The starting design is a nanobody (VHH) modelled against a GIY-YIG domain-containing protein from a Dehalococcoidia bacterium.

Target sequence: MAETPTISWAGTSGEKYLYWIYAIGTSFKAEPGNYIFAKETKPNTWAPVYIGQTGNLSERLNNHDEMPCIKRNGGTHIHAHINNAGETTRLAEERDLVSKWSPPCNG

Starting binder: QVQLVESGGGLVQAGGSLKVSCAASGRTISNYIVAWFRQAPGKEREFVSGISDGGSTPYADSVKGRFTISRDNTKNTVSLQMDSLKPEDTAVYYCAAVNPDETTTLTRKSYEYWGQGTQVTVSS

This is the structural model for those sequences.
Amino acid sequence: MAETPTISWAGTSGEKYLYWIYAIGTSFKAEPGNYIFAKETKPNTWAPVYIGQTGNLSERLNNHDEMPCIKRNGGTHIHAHINNAGETTRLAEERDLVSKWSPPCNG
Amino acid sequence: QVQLVESGGGLVQAGGSLKVSCAASGRTISNYIVAWFRQAPGKEREFVSGISDGGSTPYADSVKGRFTISRDNTKNTVSLQMDSLKPEDTAVYYCAAVNPDETTTLTRKSYEYWGQGTQVTVSS
């Protein structure tokens, strides 16, 4: 049975953001979006390794600068969603999530 | 304690448009994740689109670019605008809602409340 794998991530604000779950290596279309490199710490429980946003998921996720840190910290998946609401909105979501989760590869 | 009622289904020609709506009662669902699923005859119920309180709106690849999910918290409703409809979109469309306490994966089983569905039929 094929089910669509999604996940809700909560930020500092308490707002929830709905993401698709992809394996690292998945090809993405040239769409703006928010993304999280993540590891599964136990079944259906995830920790973020890097949280970001981009105007172009295909370009940003093809050869990410933080991949060495992501691999060192056990990242296996990319959670992502298209976000056409503009850069200001994408940055606000990113900050909300980074503030809550403090991923090891974000700065 | 949340009841979900879908409306707006019907018969439409290929290439046409239709809007289905999901009205919630019993409780405000403004902070819920709401999703549309659909089930064609002989197939499993599949995710179509979802909307979070943070505004994220993932779409299944088969409907991306043609369907738009939206939320109106003043009316406690979530809607799915369906454009460029194809015969393959024929299905019963269900809305579903959940408000998870923590980060976890969401599958069909994760959704706590379900409507009874509305039929969408796309003729060639």
């Amino acid at each position: 049975m094929a089910e669509t794998p999604t996940i809700s991530w909560a930020g500092t604000s308490g707002e929830k953001y709905l993401y698709w779950i992809y394996a690292i290596g998945t090809s993405f279309k040239a769409e703006p979006g928010n993304y999280i490199f993540a590891k599964e710490t136990k079944p259906n429980t995830w920790a973020p390794v890097y949280i970001g946003q981009t105007g172009n998921l295909s370009e940003r996720l093809n050869n990410h600068d933080e991949m060495p840190c992501i691999k060192r910290n056990g990242g296996t998946h990319i959670h992502a969603h298209i976000n056409n609401a503009g850069e200001t909105t994408r940055l606000a979501e990113e900050r909300d999530l980074v503030s809550k989760w403090s991923p090891p590869c974000n700065g | 304690q949340v009841q979900l009622v879908e409306s707006g289904g019907g018969l439409v020609q290929a290439g046409g448009s239709l809007k289905v709506s999901c009205a919630a009662s019993g409780r405000t669902i403004s902070n819920y994740i709401v999703a549309w699923f659909r089930q064609a005859p002989g197939k499993e119920r599949e995710f179509v689109s979802g909307i979070s309180d943070g505004g994220s709106t993932p779409y299944a690849d088969s409907v991306k670019g043609r369907f738009t999910i939206s939320r109106d918290n003043t009316k406690n409703t979530v809607s799915l605008q369906m454009d460029s409809l194809k015969p393959e979109d024929t299905a019963v469309y269900y809305c579903a809602a959940v408000n998870p306490d923590e980060t976890t994966t969401l599958t069909r089983k994760s959704y706590e409340y379900w409507g009874q569905g509305t039929q969408v039929t796309v003729s060639s």

Numbering runs sequentially along each chain, without an antibody scheme. The binder's CDR2 lies along the target strand around Lys16 and Leu18, while CDR3 hydrogen-bonds to the backbone of target Thr6 and Ser8. Binder Thr103 rests against target Ile7, Trp9 and Trp101, and framework Phe47 against target Trp20.

All structures and binding effects here are computed, and only experiments could confirm them. Each mutant changes the binder and is compared with the running best, initially the starting design.

## Mutant 1

Does binding get worse or better with p.Gly54Phe/p.Arg108Gln? Much worse, the model predicts. Gly54 in CDR2 shares a backbone hydrogen bond with target Lys16, while Arg108 in CDR3 only grazes target Glu3. The mutant has no reliable pose. Phenylalanine may disturb a backbone shape that glycine allows, but either change could be responsible.

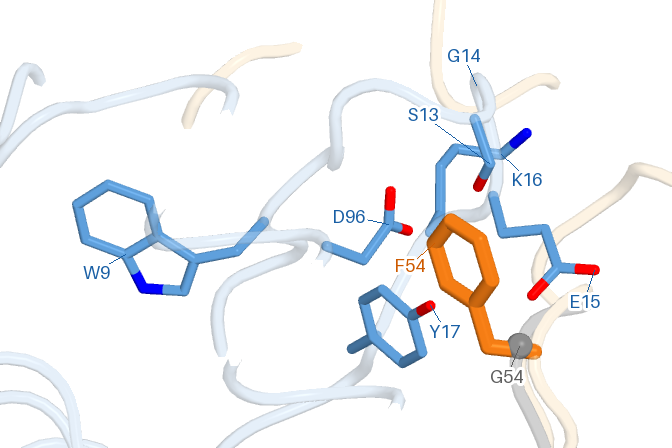
The p.Gly54Phe change, overlaid on the earlier pose near target Glu15, Lys16 and Tyr17, with the old side chain gray, the new one orange and target residues blue. The close-ups each come from a single predicted structure, whose polar contacts are dashed; a bond that most other predictions lack is treated as absent in the text.

## Mutant 2

Would the binder bind better or worse after p.Ser52Asn/p.Ser56Val/p.Leu106Ile? Far worse, by prediction. The CDR2 serines hydrogen-bond to the target backbone, Ser52 at Lys16 and Ser56 at Leu18, and Leu106 in CDR3 pairs with target Thr6. No dependable pose emerges. Valine lacks a hydroxyl and asparagine is larger than serine, so CDR2 plausibly loses its fit.

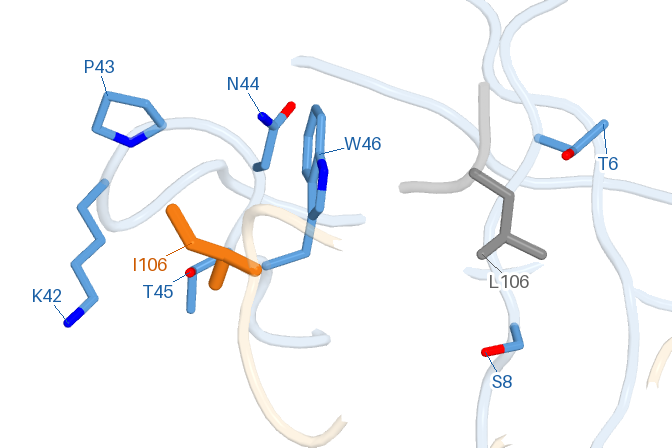
The p.Leu106Ile change, overlaid on the earlier pose near target Thr6 and Ser8.

## Mutant 3

What happens to binding if p.Ser52Asp is introduced? Predicted binding falls sharply. Ser52 bonds to the backbone of target Lys16 and lies against target Tyr17; with aspartate, the model cannot place the binder confidently. This lone change suggests that the site needs a small hydrogen-bond donor, and that a nearby lysine is not enough to make an acid welcome.

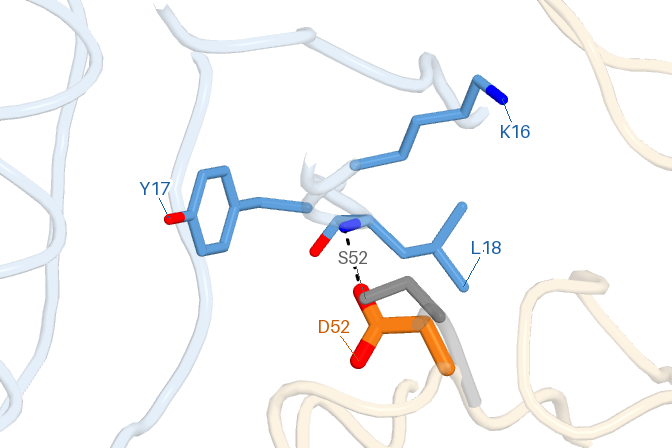
The p.Ser52Asp change beside target Lys16, Tyr17 and Leu18.

## Mutant 4

Is binding worse or better with p.Gly50Asp/p.Asp53Tyr/p.Ser56Gly? Much worse, according to the model. In CDR2, Gly50 just brushes target Leu18, Asp53 forms a salt bridge with target Lys16, and Ser56 bonds to the backbone of target Leu18. The new pose is uncertain. Losing a charge pair, losing a hydroxyl and placing an acid near leucine could each contribute.

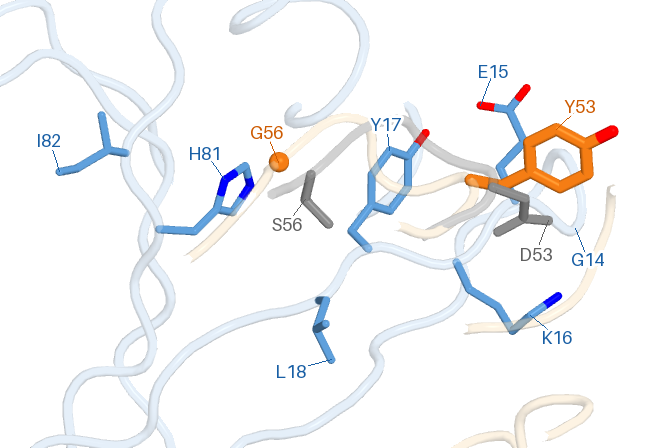
The p.Asp53Tyr/p.Ser56Gly changes, overlaid on the earlier pose near target Glu15, Lys16 and Leu18.

## Mutant 5

Would the binder do better or worse after p.Gly50Ser/p.Ser56Met? It is predicted to do far worse, with no trustworthy pose. Gly50 sits close to target Leu18, and Ser56 nestles against target Tyr17, Leu18 and His81. Like valine and glycine, methionine cannot supply serine's side-chain hydrogen bond, though the change at position 50 may also matter.

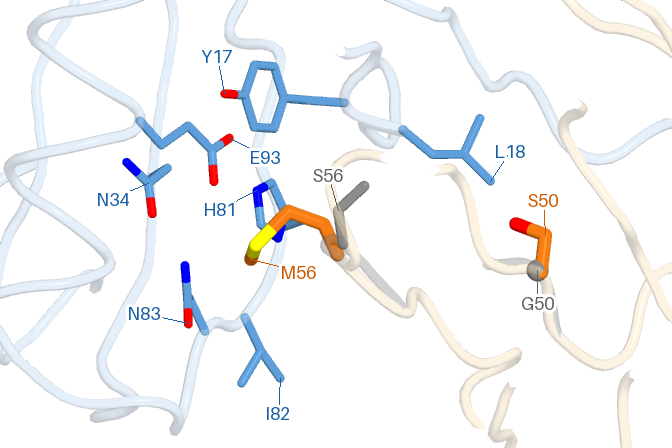
The p.Gly50Ser/p.Ser56Met changes, overlaid on the earlier pose near target Tyr17, Leu18 and His81.

## Mutant 6

With p.Gly54Ala/p.Ser56Pro/p.Pro100Leu, what happens to binding? It decreases in the prediction. Gly54 and Ser56 bond to the target strand at Lys16 and Leu18, and Pro100 in CDR3 leans on target Lys16. No convincing pose remains. Exchanging glycines and prolines alters the shapes a backbone can take, so either loop may be distorted.

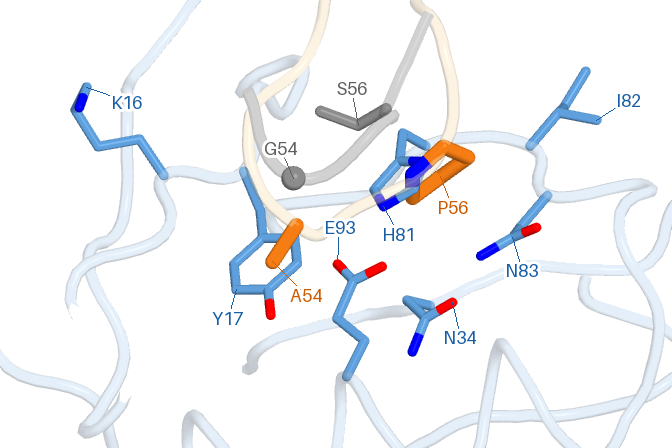
The p.Gly54Ala/p.Ser56Pro changes, overlaid on the earlier pose near target Lys16, Tyr17 and His81.

## Mutant 7

Does p.Arg108Tyr make binding worse or better? Worse, the model suggests. Arg108 hardly reaches target Glu3, yet replacing it leaves the pose in doubt, which so faint a contact does not explain. Both tyrosine here and glutamine in mutant 1 remove a positive charge, so attraction to the target's glutamate is one possibility.

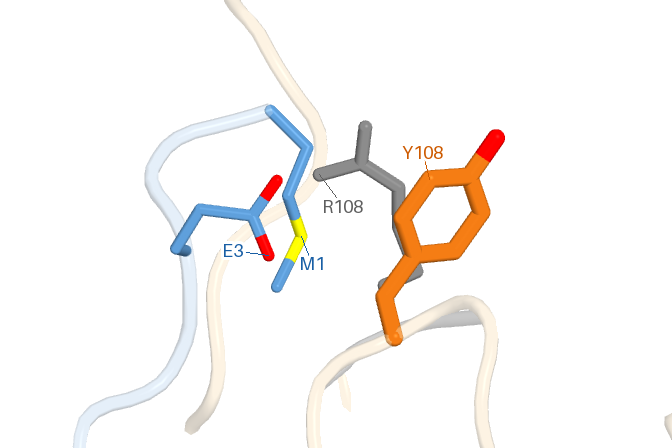
The p.Arg108Tyr change near target Met1 and Glu3.

## Mutant 8

Would binding be better or worse after p.Pro58Phe/p.Thr104Leu? Worse, by prediction. Pro58 in CDR2 sits against target Leu18 and Trp20, and Thr104 in CDR3 pairs its backbone with target Ser8. The mutant cannot be placed reliably. Phenylalanine may fit less neatly than proline's compact ring, or leucine may support the strand pairing less well.

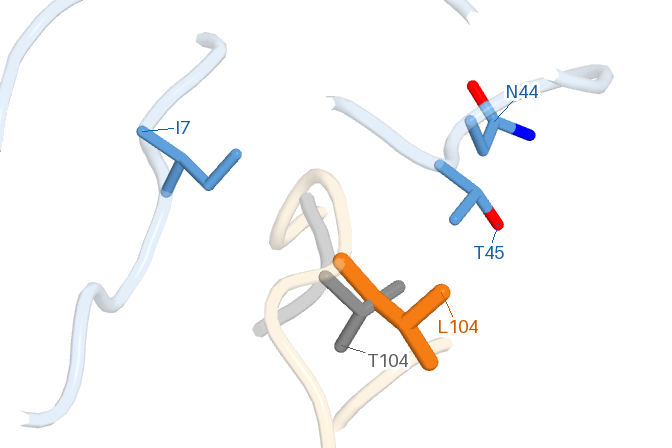
The p.Thr104Leu change near target Ile7, Asn44 and Thr45.

## Mutant 9

What happens to binding when p.Pro58Asp is introduced? Predicted binding drops steeply, and no firm pose is found. Proline offers a nonpolar ring to target Leu18 and Trp20, whereas aspartate brings a charge to that greasy patch. Together with mutant 8, this suggests that both the shape and the nonpolar character of Pro58 count.

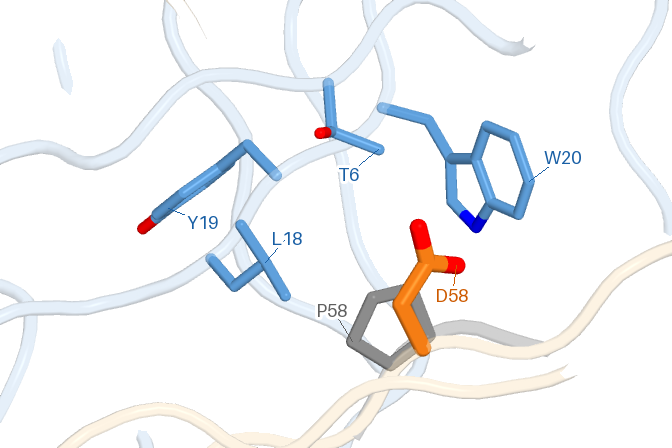
The p.Pro58Asp change, overlaid on the earlier pose near target Leu18 and Trp20.

## Mutant 10

Does binding get worse or better with p.Gly50Trp? Worse, in the model. Gly50 only skims target Leu18, and with tryptophan the pose becomes unreliable. A light contact need not mean spare room: glycine may be what allows close approach, which would also fit the aspartate and serine mutants.

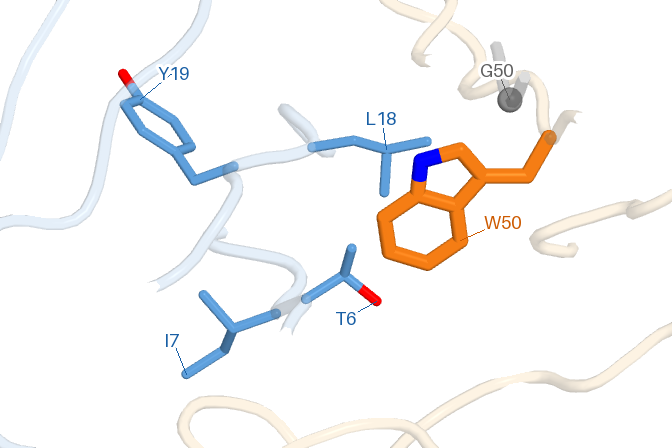
The p.Gly50Trp change near target Thr6, Ile7 and Leu18.

## Mutant 11

Would the binder bind better or worse after p.Ser52Phe/p.Gly54Lys/p.Tyr59Thr? Worse, as predicted here. Ser52 and Gly54 both bond to the backbone of target Lys16, while Tyr59, at the end of CDR2, scarcely meets target Trp20. The model settles on no clear pose. Larger side chains at 52 and 54 may crowd the target strand, although these changes cannot be separated.

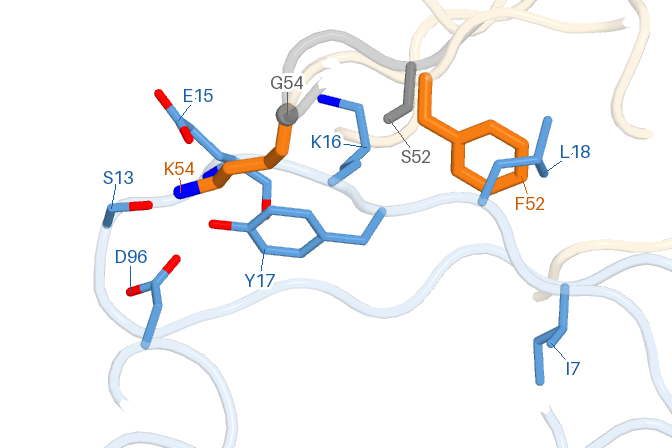
The p.Ser52Phe/p.Gly54Lys changes, overlaid on the earlier pose near target Glu15, Lys16 and Tyr17.

## Mutant 12

If p.Thr104Val/p.Leu106Pro is introduced, what happens to binding? A large decrease is predicted, with no secure pose. Thr104 and Leu106 pair backbone to backbone with target Ser8 and Thr6, respectively. Proline has no amide hydrogen to donate and fits poorly in strands, making it the likelier culprit, though valine is not tested alone.

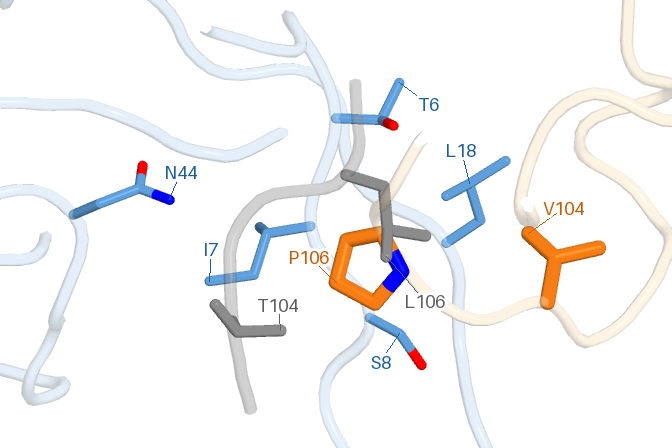
The p.Thr104Val/p.Leu106Pro changes beside target Thr6, Ile7 and Ser8.

## Mutant 13

Is binding worse or better with p.Asp53Ser/p.Glu102Asp/p.Thr105Val? Better, the model predicts, and this becomes the running best. Ser53 gives up aspartate's salt bridge with target Lys16, but keeps the bond to its backbone and adds one to target Glu15. In CDR3, Glu102 only grazed target Ser8, whereas Asp102 forms a salt bridge with target Lys100. Val105 keeps threonine's contact with target Asn44 and also reaches target Ile7, a natural partner for a nonpolar side chain.

Elsewhere, binder Pro100 trades packing on target Lys16 for a hydrogen bond, while binder Asn31 and Lys64 let go of target Lys16 and Ile82. The gain belongs to the changes as a set.

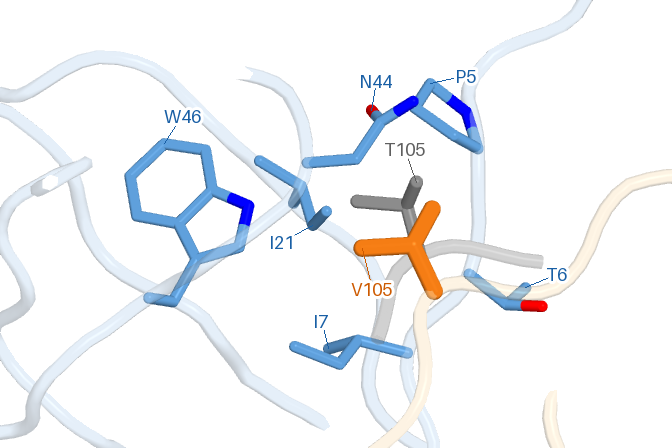
The p.Thr105Val change among target Pro5, Ile7 and Asn44.

## Mutant 14

Would binding be better or worse after p.Ile33Leu/p.Ser53Asp/p.Thr103Leu? Far worse, by prediction, and the pose is no longer dependable. Ile33 in CDR1 rests on target Lys16 and Leu18, and Ser53 bonds to target Glu15, which the restored aspartate might repel. Thr103 fits against target Ile7, Trp9 and Trp101 and bonds to the backbone of target Ala10. Leucine branches farther from the backbone than isoleucine or threonine and may fit either site poorly.

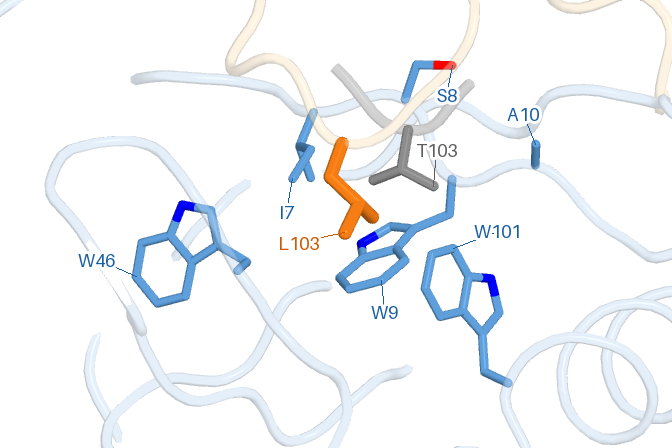
The p.Thr103Leu change among target Ile7, Trp9 and Trp101.

## Mutant 15

What happens to binding with p.Thr103Val? Predicted binding increases greatly, making this the running best. Valine loses threonine's hydrogen bond to target Ala10 but keeps the packing against target Ile7, Trp9 and Trp101. Neighbouring Asp102 now pairs its backbone with target Ala10 and packs against both it and target Lys100.

Valine has nearly threonine's shape, with a methyl replacing the hydroxyl. The pocket therefore seems to favor a nonpolar group of this size, which would also fit the result with the larger leucine.

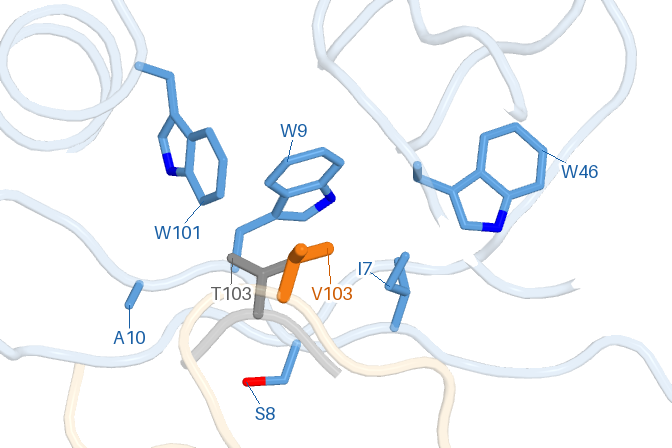
The p.Thr103Val change among target Ile7, Trp9, Ala10 and Trp101.

## Mutant 16

Does binding get worse or better with p.Asn99Arg/p.Leu106Ile? Much worse, in the prediction. Asn99 in CDR3 hydrogen-bonds to target Lys16, but arginine makes no lasting target contact. Ile106 keeps the backbone pairing with target Thr6 and adds contact with target Ser8. Binder Ser56 and Pro100 gain packing on target Tyr17 and Lys16, while Phe47 loses target Thr6. Replacing lysine's partner with another positive residue is the likelier harm, although mutant 2 also carries Ile106 and fares badly.

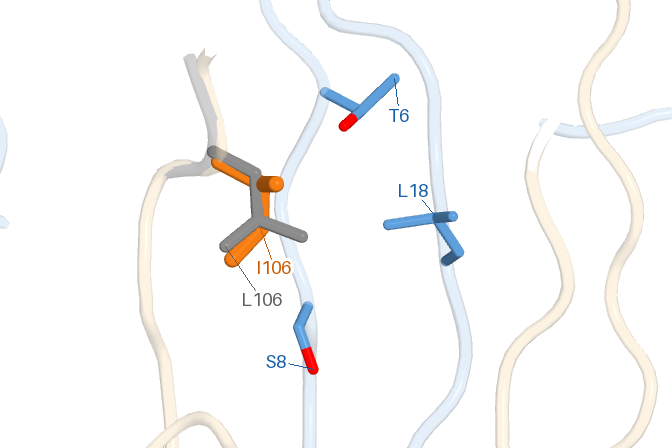
The p.Leu106Ile change beside target Thr6, Ser8 and Leu18.

## Mutant 17

Would the binder do better or worse after p.Val98Ile/p.Thr107Trp/p.Lys109Asp? Far worse, the model indicates, with no credible pose. None of these CDR3 positions touches the target consistently in the running best, so lost contacts offer no explanation. Added bulk or the reversed charge might alter the loop's own shape.

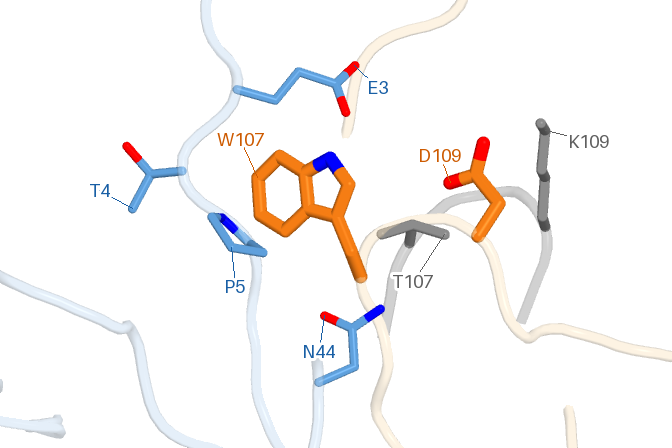
The p.Thr107Trp/p.Lys109Asp changes, overlaid on the earlier pose near target Glu3 and Pro5.

## Mutant 18

When p.Tyr32Asp/p.Thr107Trp is introduced, what happens to binding? A large increase is predicted, and this becomes the running best. Position 32 in CDR1 has no stable target contact before or after. Trp107, unlike the threonine it replaces, lies against target Glu3 and Pro5, and binder Val105 now reaches target Pro5 too.

Aromatic rings pack well against proline, so tryptophan plausibly drives the gain, though Asp32 may help indirectly. Mutant 17 also contains Trp107, which suggests its trouble lies with the accompanying changes.

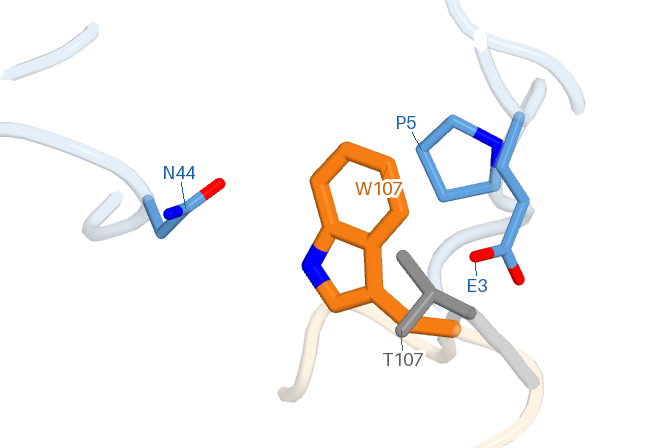
The p.Thr107Trp change beside target Glu3, Pro5 and Asn44.

## Mutant 19

Is binding worse or better with p.Gly50Glu/p.Leu106Asp? Much worse, by prediction, and the binder adopts a different pose. Glu50 loses glycine's light touch on target Leu18. Asp106 loses the backbone pairing with target Thr6 and merely brushes target Asn44. Aspartate is a poor strand former and glutamate may crowd position 50, so either could displace the binder.

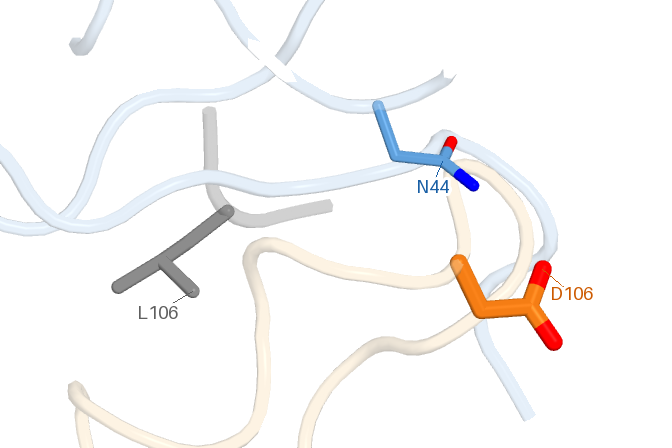
The p.Leu106Asp change near target Asn44, with the old binder overlaid on the new pose.

## What the target wants

The best design overall is mutant 18, which accumulates p.Tyr32Asp/p.Asp53Ser/p.Glu102Asp/p.Thr103Val/p.Thr105Val/p.Thr107Trp. It is predicted to bind far better than the start, and its modelled interface is confident.

Final binder: QVQLVESGGGLVQAGGSLKVSCAASGRTISNDIVAWFRQAPGKEREFVSGISSGGSTPYADSVKGRFTISRDNTKNTVSLQMDSLKPEDTAVYYCAAVNPDDVTVLWRKSYEYWGQGTQVTVSS

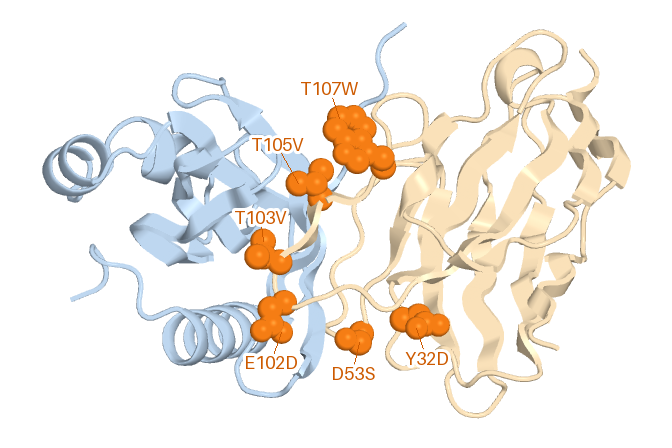
The final complex, with the target pale blue, the binder pale orange and side chains that differ from the start as orange spheres.

The predictions favor a CDR3 that runs along the target strand, with the backbones of binder Asp102, Thr104 and Leu106 pairing with target Ala10, Ser8 and Thr6. The best-supported side-chain choice is a compact, nonpolar valine at 103, facing target Ile7, Trp9 and Trp101. Valine at 105 and tryptophan at 107 cover the area around target Pro5, and Asp102 meets the charge of target Lys100, though these three arrive alongside other changes.

Along the target strand from Glu15 to Leu18, the predictions favor small residues: serines at binder positions 52, 53 and 56 for hydrogen bonds, and glycines at 50 and 54. They also favor keeping Pro58 against target Leu18 and Trp20, Asn99 as a partner for target Lys16, and Arg108 near target Glu3.

Taken alone, bulk at 50, an acid at 52 or 58, and tyrosine at 108 each lower predicted binding. Less certainly, because they come in combinations, the predictions argue against a positive charge at 99, leucine at 103, and proline or aspartate at 106.